Tuning an antibody against the RRM domain of SETD1B, one step at a time

The target is the RRM domain of the human histone-lysine N-methyltransferase SETD1B.

Target sequence: DEFYVGPVPPKQVTFAKLNDNIRENFLRDMCKKYGEVEEVEILYNPKTKKHLGIAKVVFATVRGAKDAVQHLHSTSVMGNIIHVELDTK

Starting antibody, heavy (H:) and light (L:) variable domains, each numbered sequentially from its first residue: VH: EVKLEESGGGLVQAGGSMKLSCVASGFTFSDYTMNWVRQSPEKGLEWVAEIHSEEFDYATHYAESVKGRFSISRDDSRSTVYLQMNNLRAEDTGIYYCTRFEPRRLSGLDYWGQGTSVTVSS VL: DIVLTQSPASLAVSPGQRATISCRPSESDSSSIYGALNWFQQKPGQPPKLLIYAASNLQSGVPARFTGSGSGTDFSLNIHPMEEDDIAMYFCQQAAFVPYTFGGGTKLEIK

Every structure and every verdict on binding below was computed; none of it was measured in a laboratory.

The first step was H:Phe101Tyr, in the third heavy-chain loop (CDR-H3). Per the predictions, H:Phe101Tyr appears to boost binding, so it was kept and became the template. The old phenylalanine lay against the target's Met78 and Gly79, and the new tyrosine lies against the same two residues. Tyrosine keeps the aromatic ring and adds a hydroxyl group. The listed contacts don't show where the gain comes from; a little added polarity may simply suit this spot.

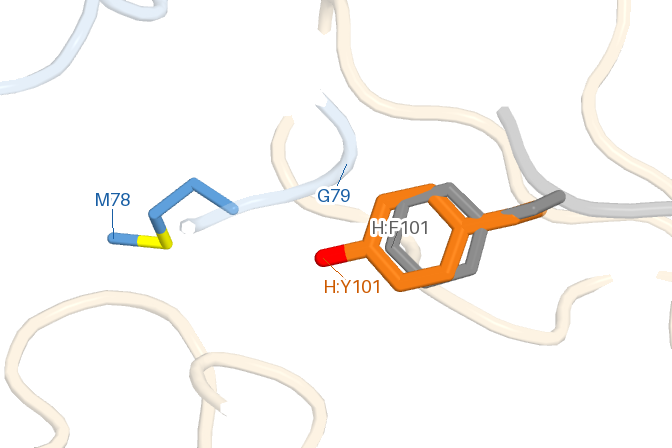
H:Phe101Tyr beside the target's Met78 and Gly79, with the old side chain in gray, the new one in orange and the target's residues in blue. Here and below, any dashes link polar atoms that lie close in one sampled model; the text counts only contacts that most of the models share.

The next step paired L:Ala95Met with L:Tyr100Gln, both in CDR-L3. Honestly, the double mutant looks like a large step backward in the predictions, and the template stayed as it was. Beforehand, L:Ala95 only grazed the target's Met78, while L:Tyr100 made slight contact with Ser76 and Gly79. With both changes in place, the model could no longer settle on a trustworthy placement of the antibody. Methionine is much bulkier than alanine, which may have disturbed the loop, but the two changes came together and neither can be blamed alone.

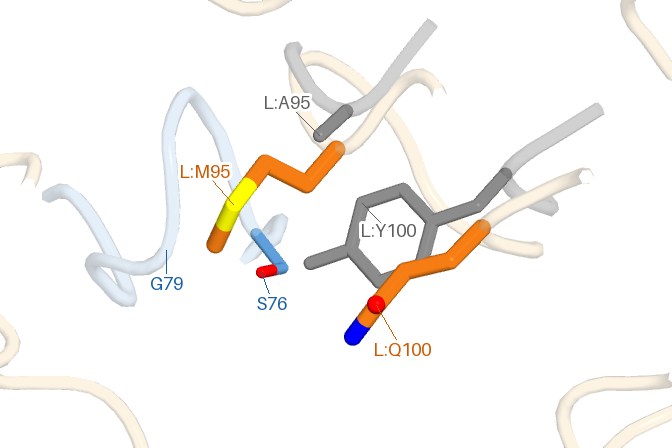
L:Ala95Met and L:Tyr100Gln near the target's Ser76 and Gly79.

Another pair followed: H:Pro103Gly in CDR-H3 and L:Asp29Gly in CDR-L1. After H:Pro103Gly and L:Asp29Gly, the binder is predicted to hold on to the target more tightly than the running best does, and both were carried forward. At H:103 the backbone hydrogen bond to the target's Asn19 survived the swap. At L:29 the aspartate's backbone had bonded to the target's Lys32; the glycine loses that bond and only brushes the target's Asp29. The contacts therefore don't account for the improvement, and nothing here separates the two changes.

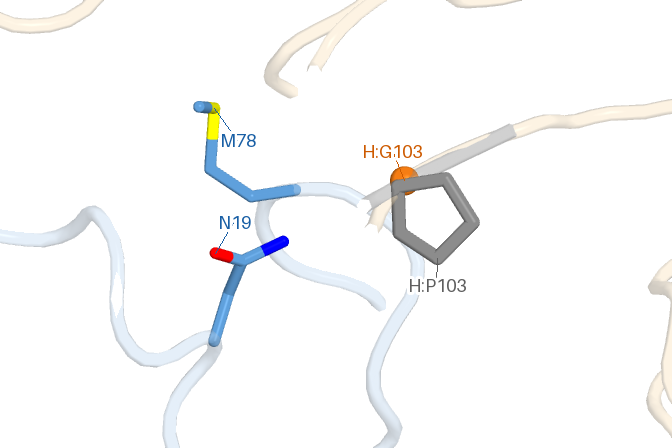
H:Pro103Gly near the target's Asn19 and Met78.

The template's new tyrosine was then replaced, as H:Tyr101Met. Provided H:Tyr101Met is present, the binder's hold on the target is predicted to loosen badly, so H:Tyr101 stayed. The tyrosine had been resting on the target's Met78 and Gly79; with methionine there, no reliable placement emerged at all. Methionine is greasy and fairly large, but it has no ring. Since phenylalanine and tyrosine both worked at this position, the likeliest reading is that an aromatic side chain is needed against Met78 and Gly79.

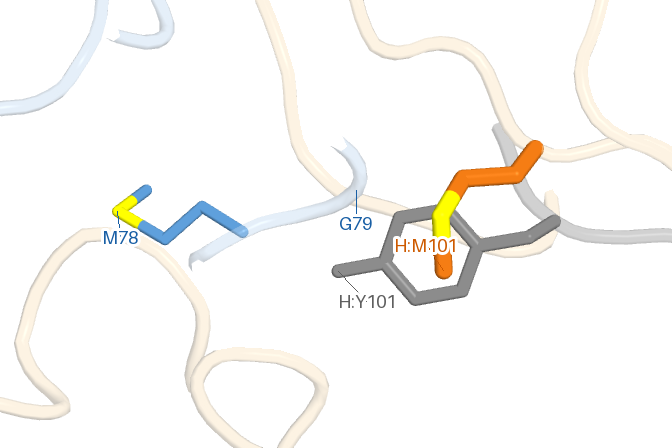
H:Tyr101Met at the target's Met78 and Gly79.

Next came L:Ala96Phe, in CDR-L3. Binding was evaluated computationally for L:Ala96Phe, which was predicted to hurt it, and the template kept its alanine. L:Ala96 pairs with the target's Met78, backbone to backbone. The phenylalanine preserved that pairing and added packing on Phe26 and Met78. H:His52 also gained contacts with Gly79, while L:Ala36 lost its contact with Met78. More contact, then, did not mean better predicted binding. The probable reason is size: a large ring seems hard to fit where the backbone sits so close to the target.

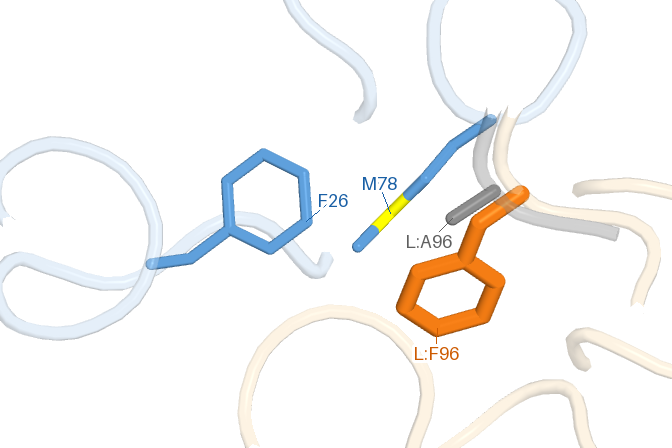
L:Ala96Phe beside the target's Phe26 and Met78.

L:Ser30Tyr put a large aromatic residue into CDR-L1. Per the predictions, L:Ser30Tyr appears to be neutral, and the template did not change. The serine had touched the target's Asp29 only lightly. The tyrosine does much the same, adding faint contact with Lys33. The extra size seems to find no real surface to rest on, which would fit the flat result.

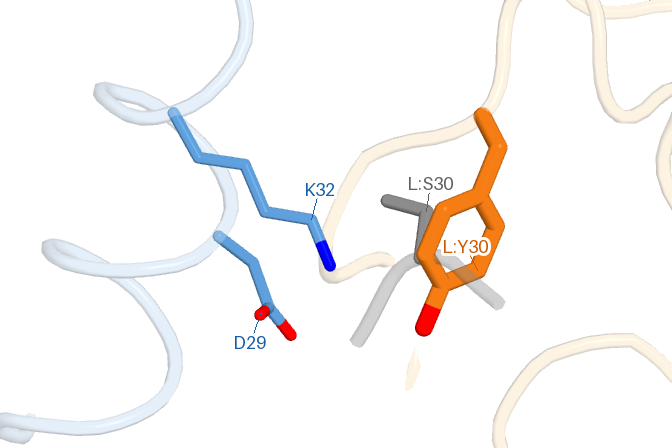
L:Ser30Tyr near the target's Asp29 and Lys32, with the old binder laid onto the new pose.

H:His52Phe changed a central residue of CDR-H2. Honestly, the H:His52Phe mutant looks like a wash by prediction, and the histidine remained. In the template, H:His52 hydrogen-bonds to the target's Ser76 and packs on Ile81. Phenylalanine cannot make that bond, but it spreads over Ser76, Gly79, Asn80 and Ile81. A lost polar contact and a gained greasy one seem to have roughly cancelled out.

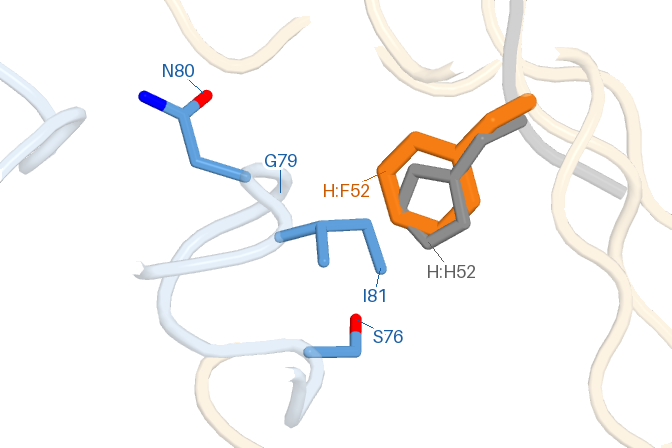
H:His52Phe over the target's Ser76, Gly79, Asn80 and Ile81.

L:Ala36Asp placed a negative charge at the end of CDR-L1. After L:Ala36Asp, the binder is predicted to hold on to the target about as tightly as the running best does, so the change was not adopted. The alanine had packed on the target's Met78, and the aspartate scarcely reaches it. Elsewhere, H:His52 picked up packing on Gly79 and H:Tyr101 a hydrogen bond to that residue's backbone, while H:Phe56 let go of Lys17. These small trades may have offset one another.

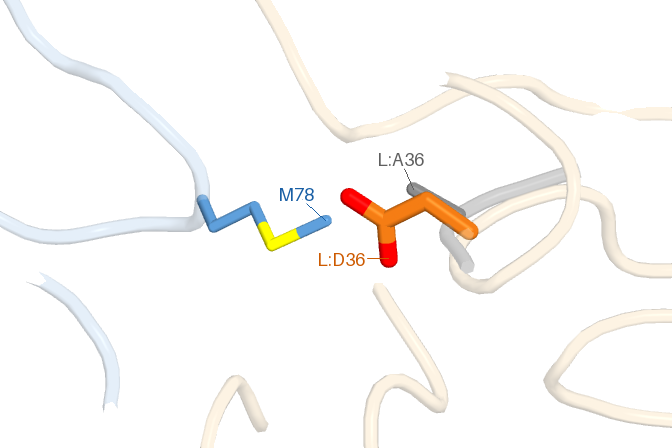
L:Ala36Asp near the target's Met78.

L:Tyr100Asn returned to a position seen earlier, this time by itself. Provided L:Tyr100Asn is present, the binder's hold on the target is predicted to stay as it was, and the template kept its tyrosine. The tyrosine's light contact with the target's Ser76 and Gly79 disappeared, with nothing steady in its place. H:His52 gained packing on Gly79, and L:Ala36 lost its contact with Met78. The tyrosine's ring evidently contributes little here. That shifts some suspicion for the earlier failed pair toward L:Ala95Met, though asparagine is not glutamine and the question stays open.

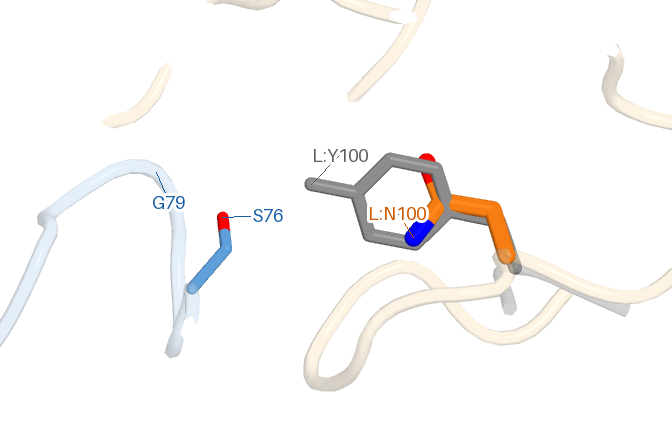
L:Tyr100Asn near the target's Ser76 and Gly79.

H:Leu106Tyr in CDR-H3 was tried together with L:Ser32Leu in CDR-L1. Binding was evaluated computationally for the pair, which was predicted to hurt it, and neither change was retained. On paper both residues gained. H:Leu106 had packed on the target's Asn21; the tyrosine packs on Asn21 and Met78 and hydrogen-bonds to the backbone of Asn21 and Ile22. L:Ser32 had rested on Phe26, and the leucine also reaches Asp29 and Met30. The one listed loss was L:Val98's packing on Ser76, which hardly explains the result, and the two effects cannot be separated.

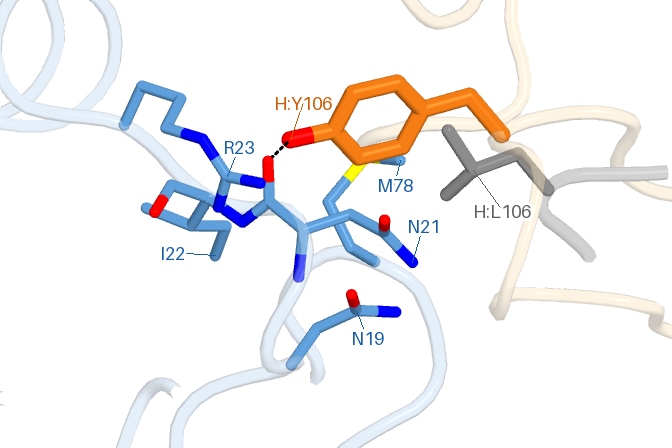
H:Leu106Tyr among the target's Asn19, Asn21, Ile22, Arg23 and Met78.

L:Phe97Arg replaced an aromatic residue of CDR-L3 with a positively charged one. Per the predictions, L:Phe97Arg appears to compromise binding severely, and the phenylalanine stayed. L:Phe97 sits against the target's Phe26, Met30 and Val77, a distinctly greasy patch. Arginine gives up that packing and brings its positive charge close to Lys33, also positive. The modelled antibody shifts its position as well, plausibly because of that clash of like charges and the lost packing.

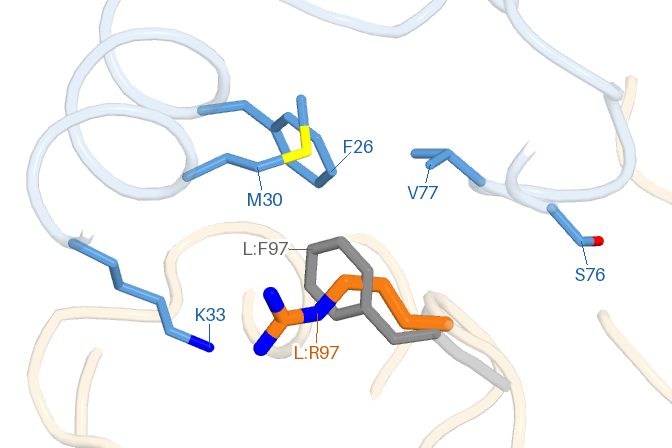
L:Phe97Arg among the target's Phe26, Met30, Lys33, Ser76 and Val77.

L:Ser32Ile tested a greasy residue at L:32 without a partner. Honestly, the L:Ser32Ile mutant looks like a wash in the predictions, and serine remained in the template. The serine had packed on the target's Phe26; the isoleucine packs on Asp29 instead. Swapping one modest contact for another would fit an unchanged result. A bulky greasy side chain is thus tolerated here, although isoleucine cannot speak for the leucine tried earlier.

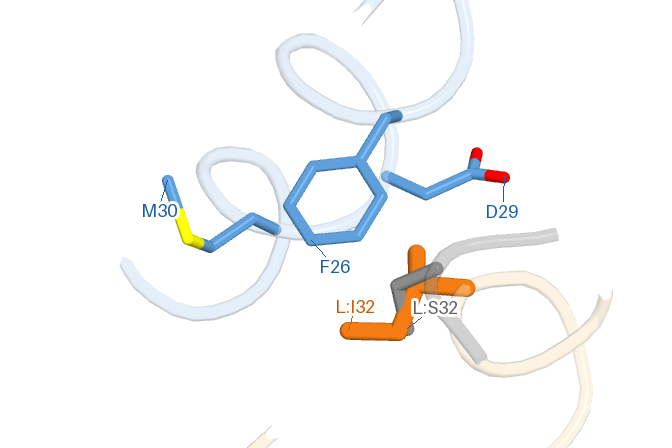
L:Ser32Ile near the target's Phe26, Asp29 and Met30.

L:Gly35Tyr, again in CDR-L1, exchanged the smallest residue for a large aromatic one. After L:Gly35Tyr, the binder is predicted to hold on to the target more tightly than the running best does, and the change joined the template. The glycine had only grazed the target's Met78, and the tyrosine makes no steady contact with the target. What changed lies nearby: L:Ser30 gained hydrogen bonds to Asp29 and H:His52 packed on Gly79, while L:Ala36 lost Met78. The benefit is probably indirect, perhaps through the shape of the loop.

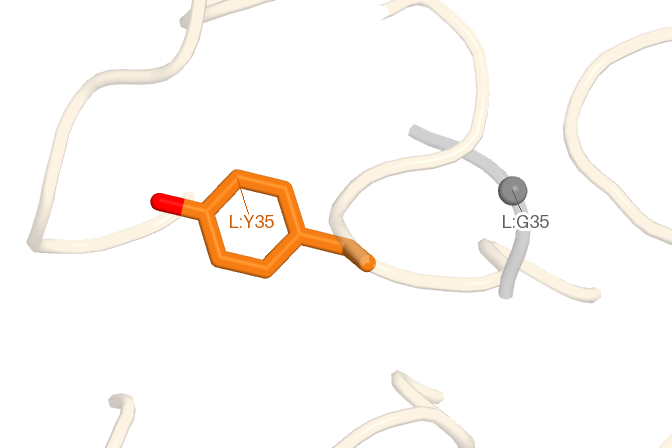
L:Gly35Tyr, with the old binder laid onto the new pose and no target residue close enough to be drawn.

L:Ser28Tyr altered a residue near the start of CDR-L1. Provided L:Ser28Tyr is present, the binder's hold on the target is predicted to stay level, and the serine was kept. Its backbone forms a hydrogen bond to the target's Lys32, and the tyrosine's backbone does the same. As the contact comes from the backbone, the side chain probably matters little.

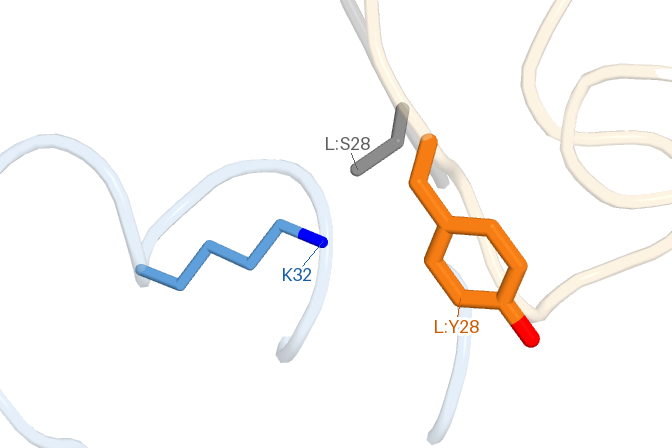
L:Ser28Tyr near the target's Lys32.

L:Ala36Arg revisited the end of CDR-L1 with a long, positively charged side chain. Binding was evaluated computationally for L:Ala36Arg, which was predicted to hurt it greatly, and the template kept its alanine. The alanine lightly touched the target's Met78; with arginine, no dependable placement was found. The shorter aspartate had been tolerated here, so arginine's length, its positive charge or both may be the problem.

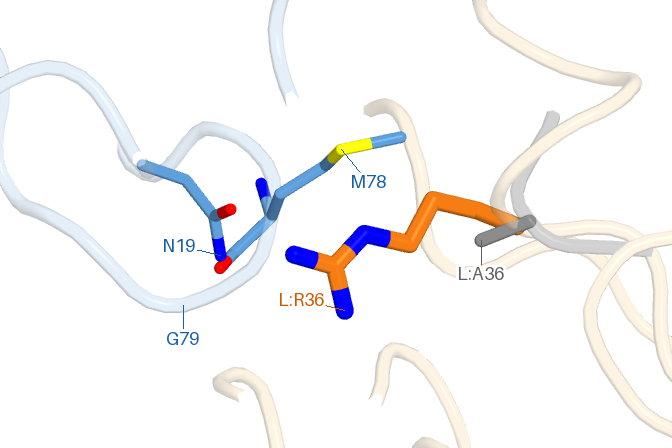
L:Ala36Arg near the target's Asn19, Met78 and Gly79, with the variant laid onto the earlier design's pose.

The overall best is therefore the template carrying H:Phe101Tyr, H:Pro103Gly, L:Asp29Gly and L:Gly35Tyr, predicted to bind far better than the starting antibody.

Final antibody, heavy and light variable domains: VH: EVKLEESGGGLVQAGGSMKLSCVASGFTFSDYTMNWVRQSPEKGLEWVAEIHSEEFDYATHYAESVKGRFSISRDDSRSTVYLQMNNLRAEDTGIYYCTRYEGRRLSGLDYWGQGTSVTVSS VL: DIVLTQSPASLAVSPGQRATISCRPSESGSSSIYYALNWFQQKPGQPPKLLIYAASNLQSGVPARFTGSGSGTDFSLNIHPMEEDDIAMYFCQQAAFVPYTFGGGTKLEIK

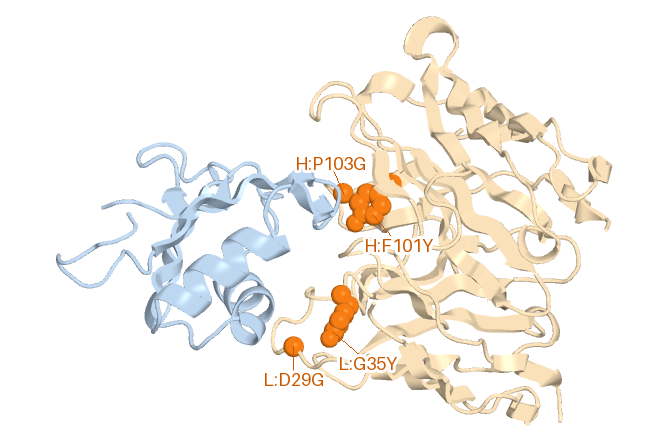
The whole final complex, with the target in pale blue, the binder in pale orange and the side chains that differ from the start as orange spheres.

What does this target want from a binder? The predictions favor an aromatic residue at H:101, against Met78 and Gly79, with tyrosine ahead of phenylalanine and methionine a poor substitute. They favor keeping phenylalanine at L:97, over Phe26, Met30 and Val77, and keeping positive charge away from neighboring Lys33. At L:96 they favor a small residue that lets the backbone pair with Met78. L:36 accepts alanine or aspartate, but not arginine.

Around this core, H:Glu50 and H:His52 hydrogen-bond to Ser76, although phenylalanine at H:52 did equally well. Backbone bonds from H:103 and H:Arg104 reach Asn19 and Asn21, and those from L:28, L:30 and L:31 reach Lys32 and Asp29. Side chains at L:28, L:30, L:32 and L:100 look freer, judging by the single swaps tried. Tyrosine at L:35 appears to help without touching the target. Glycines at H:103 and L:29 helped as a pair, so their separate worth is unknown, as is the separate harm of the changes in the two failed pairs. Above all, added contacts alone are a poor guide: L:Ala96Phe gained packing and was still predicted to bind worse.